# Nanobody mutations against a bacterial ABM domain-containing protein

Target sequence: MDQICLVVPVQPGKSDDAREFMDELEKSRMADYAASEERIGITKEVWFLAGTPGGDTLVAYIESDDFGEALTRFSGSQNDFDLWFKQRLADSTGVDLNNPPEMTLPELLSSYSSELSVA

Starting nanobody (both chains are numbered sequentially): QVQLVESGGGLVQAGGSLTLSCVASGRLFGIIFMGWFRQAPGKEREFVAAITVAGGSTNYADSVKGRFTISRDDAKNTVYLQMNSLKPEETAVYYCAAVKISLFITDFDDLYYWGQGTQVTVSS

Backbone model:
């Protein structure tokens, strides 16, 4: 299992676009979102917006069986929801998940979950 | 690990034009957008324009829309700022920036790489 934090600075002036994107994801597109996550093997995904003096930054905590494989599947996907997600992320940050940059995954050293999560 | 070198600044009369250039070198993987900021004496650094690396989408501060144009030459890793109809209040040091994605938590300001700046002086 991979656990990672994706850190994506938001373009100046695009923070409201990012908030709207995440709100749509959770409220009006949750069924498509869940289906997409199941197709690519992501089991948990949490998005944050963090402010800094330099600008706002999106942070995503992601759990997956194999993040490299999940990213490969998502990158190659032509599913309408996946294309929408990739476009919305590109609109707010400039990230192109159709052509993701090569990145080295961090090594997981330790994790804790409450006993309810183990059940 | 990313170096940015600006050029093209100088003295210009009000209503004139300048083109700024920014050449990026080093470890360029993970850069998602580049742009220009400026800082006048005694003022905070402010956003001017940005362009995404993938797709080339542009974004401008309201104060420069219609007069400034940002563009990129991917083959040269160079970003340009065409500044037309310059006003005296646009006198500032102009900074190039490049911004990276990360797979781990870090000080978010460390994802911003800055050039040393180029002076633009607009005289009446």
């Amino acid at each position: 299992m991979d656990q990672i934090c994706l850190v994506v600075p938001v373009q100046p002036g695009k923070s409201d676009d990012a908030r709207e994107f995440m709100d749509e994801l959770e409220k009006s597109r949750m069924a498509d979102y869940a289906a997409s996550e199941e197709r690519i093997g992501i089991t948990k995904e949490v998005w944050f917006l963090a402010g800094t003096p330099g600008g706002d930054t999106l942070v995503a905590y992601i759990e997956s069986d194999d993040f490299g494989e999940a990213l490969t599947r998502f990158s190659g996907s032509q599913n309408d929801f996946d294309l929408w997600f990739k476009q919305r992320l590109a609109d707010s940050t400039g990230v192109d998940l159709n052509n993701p940059p090569e990145m080295t995954l961090p090594e997981l050293l330790s994790s804790y979950s409450s006993e309810l999560s183990v059940a | 690990q990313v170096q940015l070198v600006e050029s093209g600044g100088g003295l210009v009369q009000a209503g004139g034009s300048l083109t700024l250039s920014c050449v990026a070198s080093g470890r360029l993987f993970g850069i998602i957008f580049m742009g220009w900021f400026r800082q006048a004496p005694g003022k905070e650094r402010e956003f001017v324009a940005a362009i995404t690396v993938a797709g080339g989408s542009t974004n401008y501060a309201d104060s420069v829309k219609g007069r400034f144009t940002i563009s990129r030459d991917d083959a040269k890793n160079t970003v340009y700022l065409q500044m037309n109809s310059l006003k005296p209040e646009e006198t500032a040091v102009y900074y190039c920036a490049a911004v990276k994605i990360s797979l781990f938590i870090t000080d978010f300001d460390d994802l911003y790489y800055w050039g040393q700046g180029t002076q633009v002086t607009v005289s009446s």

All structures and outcomes here are model predictions, and experiments might show something different.

## Contacts across the CDRs

The first mutant is F33W, in CDR1. Predicted verdict: neutral for binding. The binder's F33 lies against target P9, V10, Q11 and P12, whereas the larger tryptophan covers only the last two. Binder I101 picks up target M103, perhaps compensating. F33 stays.

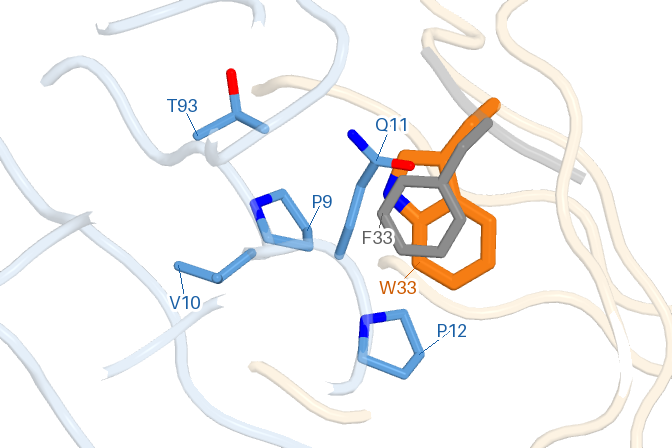
F33W beside target P9 to P12, with the old side chain gray, the new one orange and target residues blue. Dashes in these pictures mark polar contacts in a single prediction; the text counts only contacts that most of the models share.

F29D (CDR1), S57R (CDR2) and F104H (CDR3) together are a probable improvement. Where serine had no steady contact, R57 forms a salt bridge with target D91. H104 trades a backbone hydrogen bond with target C5 for one to the backbone of T104, and rests against P106. D29 only grazes target E102. No mutation can be credited alone, and all three enter the working design.

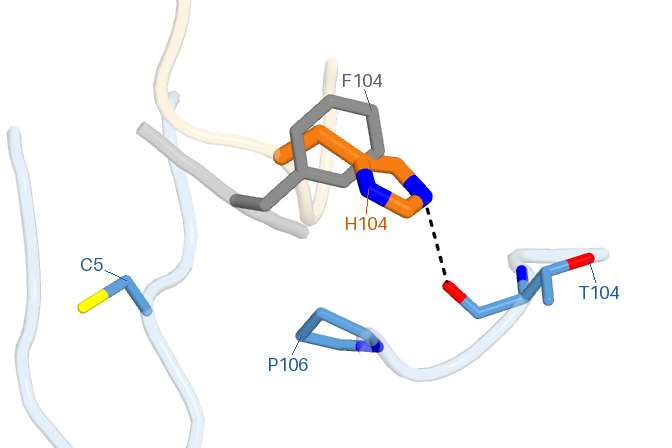
F104H with target C5, T104 and P106.

With Y112I in CDR3, binding is expected to fall sharply relative to the working design. The tyrosine leans on target P9, but isoleucine finds no steady partner, and binder F33 loses P9 too. A short, branched side chain probably cannot reach this surface. Y112 stays.

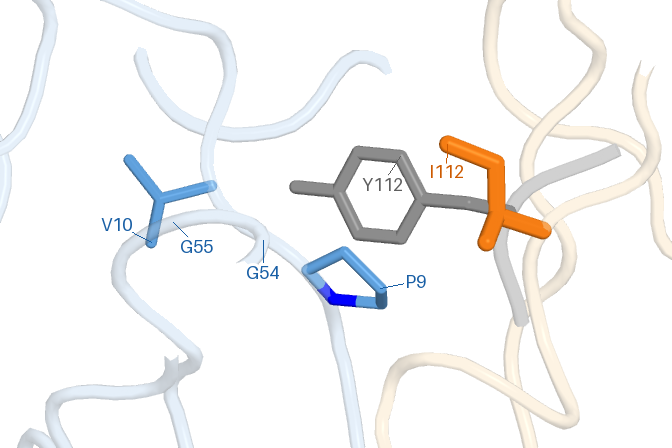
Y112I with target P9, V10, G54 and G55.

T52I, in CDR2, is predicted to be strongly destabilizing for binding and is dropped. Both side chains touch target Q11 and G94, while binder I32 loses target P9 and binder I101 gains P101. These shifts hardly explain so large an effect; the site may need threonine's small size or its hydroxyl.

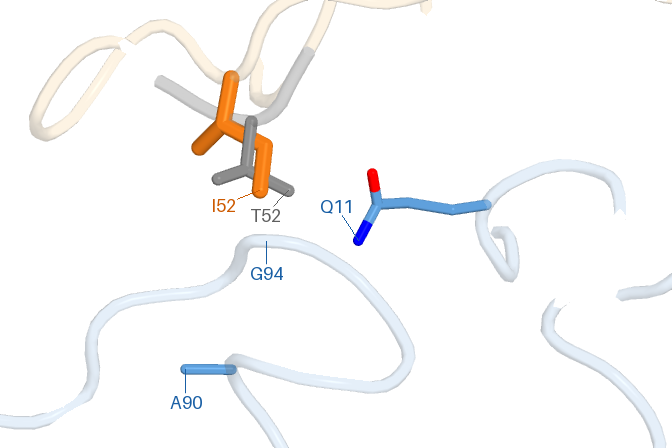
T52I with target Q11, A90 and G94.

## Around the target's nonpolar side chains

I101M, in CDR3, is a probable improvement and joins the working design. Methionine keeps isoleucine's contacts with target L6, V8, V95 and M103 and adds P101, although binder I32 loses target P9. The longer nonpolar side chain seems to fill this hydrophobic patch more fully.

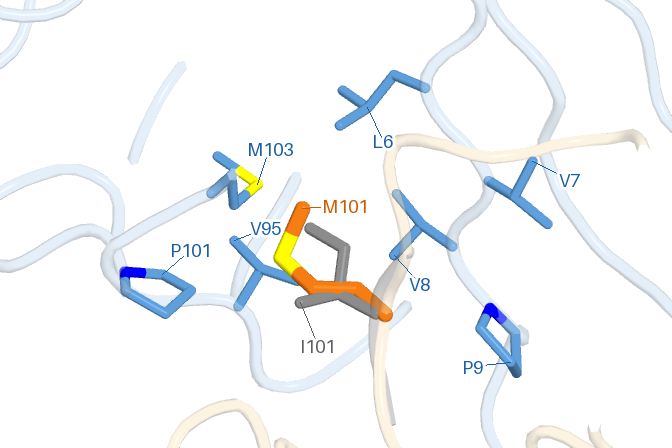
I101M among target L6, V8, V95, P101 and M103.

Adding G30L (CDR1) and F108M (CDR3) is expected to increase binding. Glycine only skims target P101, whereas leucine covers P101 and M103. F108 has no steady contact in the working design, but methionine settles against target V7, T57 and V59. The extra nonpolar packing may outweigh two losses, binder I105 from target C5 and binder Y112 from P9. Both mutations carry forward, their separate contributions unknown.

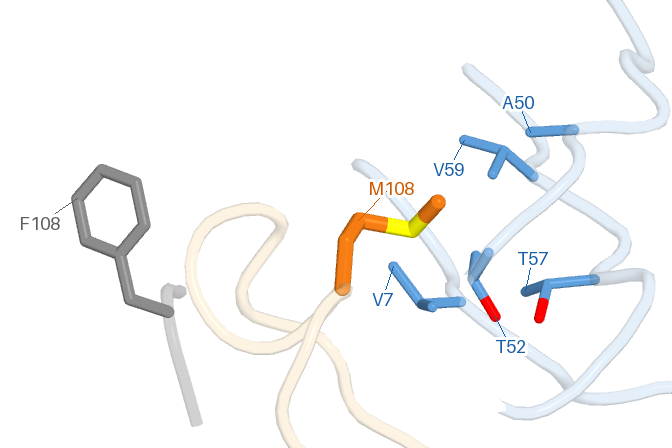
F108M with target V7, T57 and V59, the old binder laid onto the new pose.

For F33L (CDR1) with T52A and R57L (CDR2), the predicted verdict is strongly destabilizing. Of the target's P9 to P12 stretch, L33 retains only Q11. A52 still meets target G94, but uncharged L57 cannot keep the salt bridge to D91. Binder D29 also comes close to the like-charged target E102. Any of these could contribute, and the mutant is discarded.

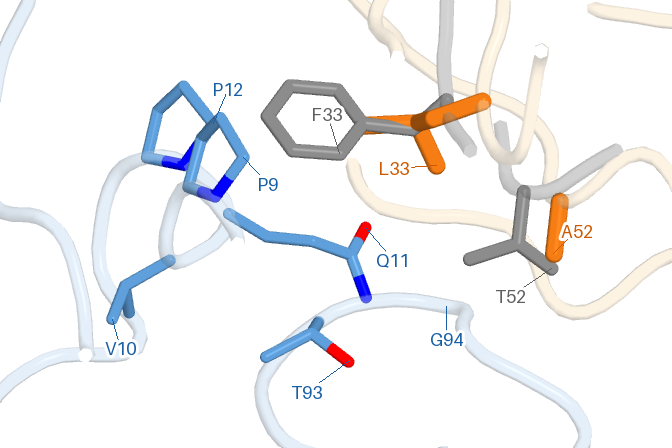
F33L and T52A with target P9 to P12, T93 and G94.

## CDR3 along the target's N-terminal strand

L103F, I105H and L111W are a probable large impairment and are not kept. The binder's L103 normally nestles against target L6, M103 and L105, its L111 covers V7 and P9, and its I105 is only loosely engaged. The mutant has no reliable pose, so crowding by the three rings is only a guess.

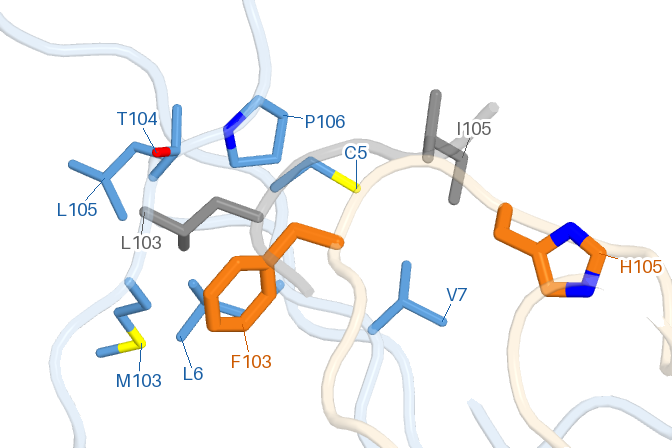
L103F and I105H with target C5 to V7 and M103 to P106.

With S102T, D109M and Y112K, binding is expected to stay level. T102 preserves the backbone hydrogen bond with target V7 and adds packing there, while M109 lies more firmly on target P53 than aspartate does. K112, like tyrosine, hydrogen-bonds to the backbone of target G54, though it no longer packs there. Binder F33 loses target P9 and binder L111 loses V7, so gains and losses may cancel. The working design is unchanged.

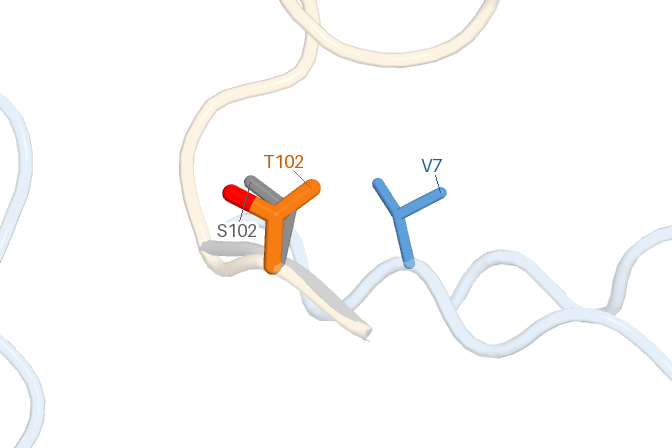
S102T beside target V7.

M101F with L111A is predicted to be strongly destabilizing and is set aside. One mutation puts a rigid ring where methionine meets target L6, V8, V95 and M103; the other trims the leucine covering V7 and P9 to a methyl group. With no trustworthy pose, the new contacts are unknown.

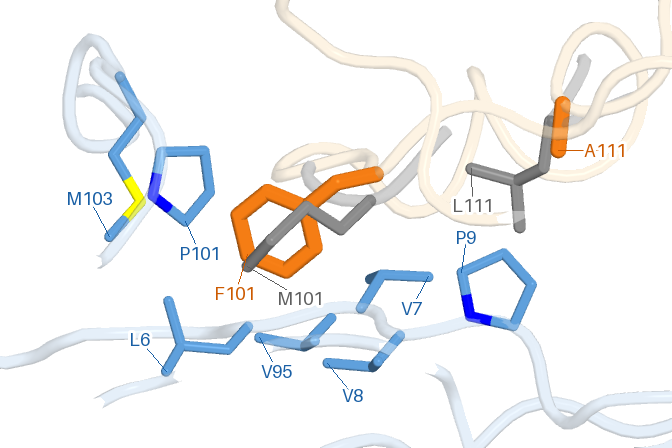
M101F and L111A with target L6 to P9, V95, P101 and M103.

M101F with D109H is a probable wash, so the working design stands. F101 keeps methionine's partners and also touches target P101, and H109 rests on target P53, while binder M108 and L111 both lose V7. Since phenylalanine is tolerated here, L111A is the likelier cause of the previous mutant's decline, though it is not tested alone.

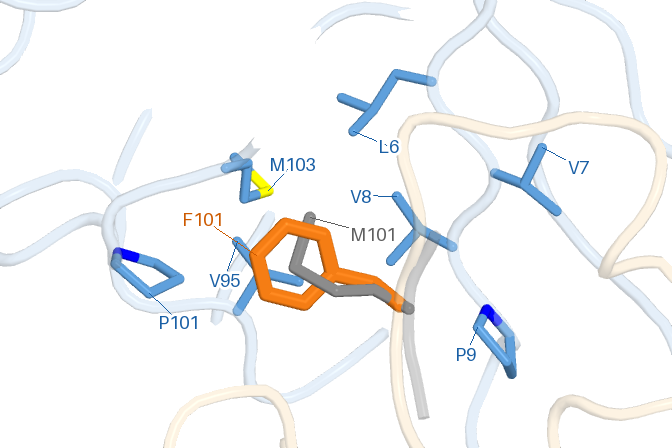
M101F among target L6, V8, V95, P101 and M103.

With H104Y, binding is expected to decrease, and histidine stays. Either ring lies against target P106, but the neighbors shift: binder M101, L103 and M108 lose target L6, L105 and V59 respectively. Despite new contacts from binder I105 to target C5 and binder M108 to target T52, tyrosine may seat the loop less well.

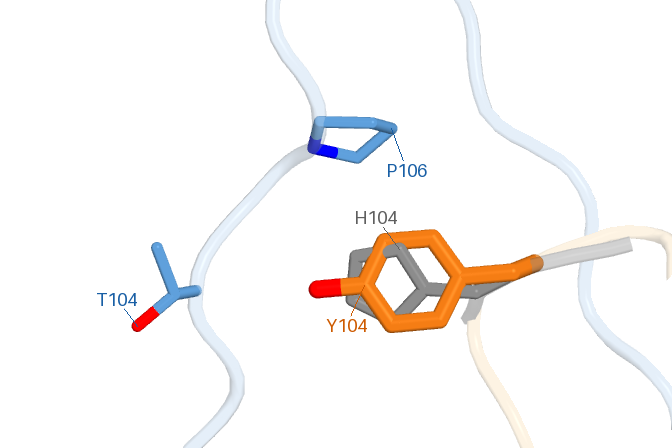
H104Y with target T104 and P106.

## CDR2 and the flanks of CDR3

A54Y, in CDR2, is predicted to be neutral for binding and is not adopted. Alanine and tyrosine both contact target D96, and nothing else changes. There appears to be room for a ring, but little for it to gain.

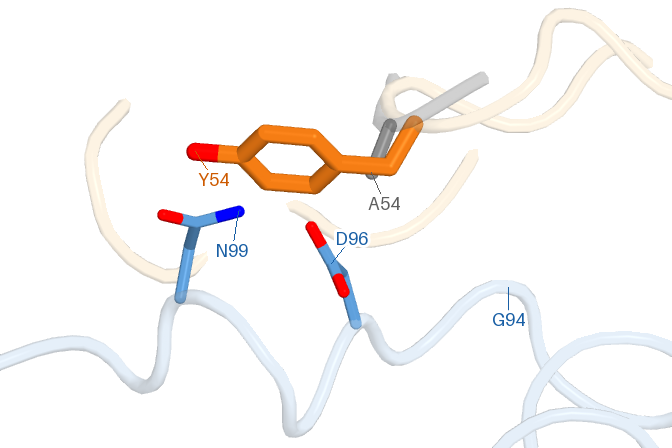
A54Y with target G94, D96 and N99.

H104E with Y112N, both in CDR3, is a probable impairment. Glutamate only brushes target P106, C5 and V7, and the short asparagine loses both the packing and the hydrogen bond at target G54. The neighboring binder residues shift as they do with H104Y. Either mutation could be responsible, and neither is kept.

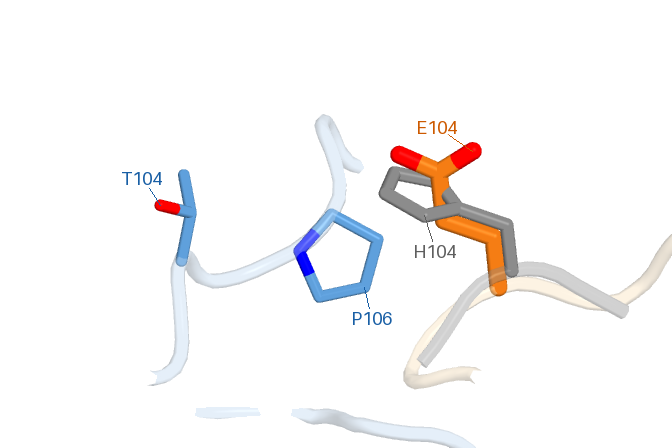
H104E with target T104 and P106.

With V99E, S102G and L111N in CDR3, binding is expected to drop steeply, and the mutant is dropped. No dependable pose emerges. Charged and polar groups replace the side chains covering target P9 and V7, and glycine may loosen the backbone that pairs with V7, but these explanations remain conjecture.

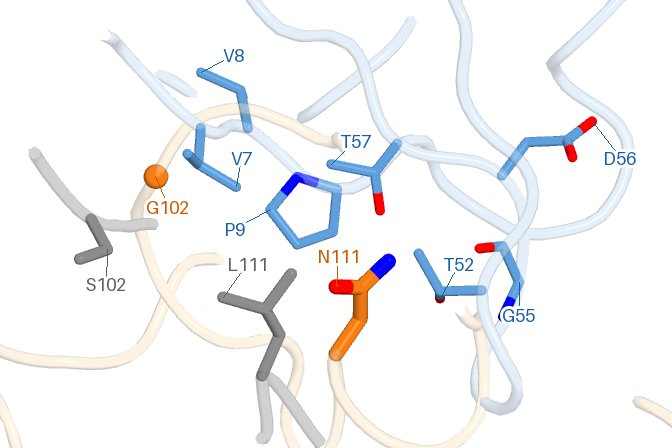
S102G and L111N with target V7 to P9 and G55 to T57, the mutant laid onto the earlier design's pose.

For I105S, D109E and L111V in CDR3, the predicted verdict is destabilizing. S105 only grazes target V7, and E109 loses a faint contact with P53. V111 keeps target P9 but no longer reaches V7, and binder M101, L103 and M108 each lose a nonpolar partner. Thinner packing is a plausible cause, and none of the three is retained.

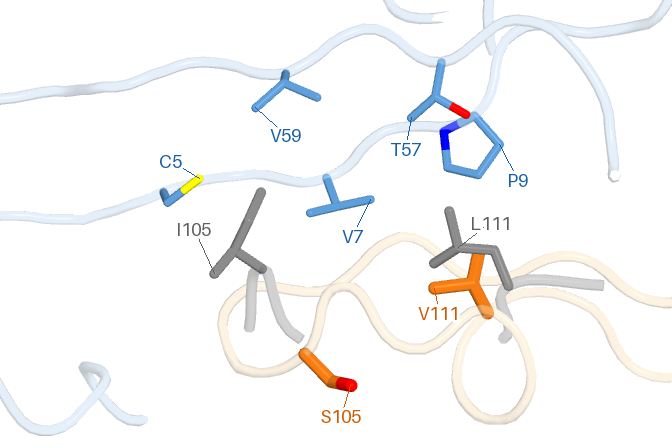
L111V and I105S with target C5, V7, P9, T57 and V59.

## What the predictions favor

The best design carries F29D, G30L, S57R, I101M, F104H and F108M. It is predicted to bind far better than the starting nanobody, with a confidently modelled interface.

Final sequence: QVQLVESGGGLVQAGGSLTLSCVASGRLDLIIFMGWFRQAPGKEREFVAAITVAGGRTNYADSVKGRFTISRDDAKNTVYLQMNSLKPEETAVYYCAAVKMSLHITDMDDLYYWGQGTQVTVSS

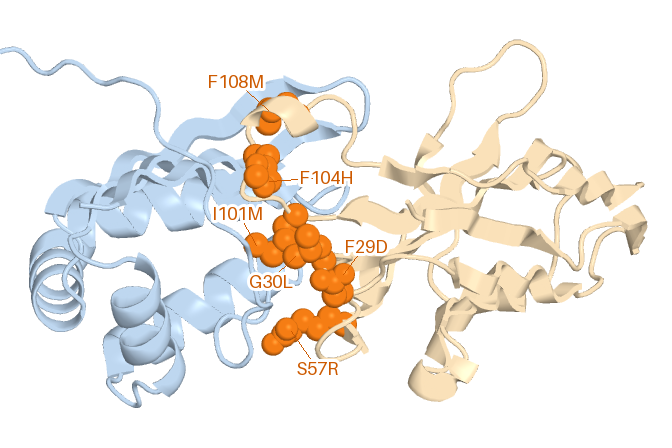
The whole final complex, with the target pale blue, the binder pale orange and side chains that differ from the start as orange spheres.

The predictions favor a CDR3 that pairs its backbone with target V7 through binder position 102 and surrounds that strand with nonpolar side chains. Binder 101 suits a long hydrophobic residue against target L6, V8, V95 and M103: methionine beats isoleucine, and phenylalanine appears tolerated. Binder V99, L103, M108 and L111 complete this packing, and L30 extends it over target P101 and M103.

Around that core, the binder does best with an aromatic at 33 against the target's P9 to P12 loop, threonine at 52 beside target G94, and histidine at 104 against target P106. Position 112 seems to need reach and a hydrogen-bond donor for the backbone of target G54. R57 supplies a salt bridge to target D91, though its benefit is not isolated. Binder 54 and 109 appear permissive.

The clearest mutations to avoid are T52I, Y112I and H104Y. Replacing L111 also looks risky: every mutant that does so is predicted to bind worse, although each carries other mutations too.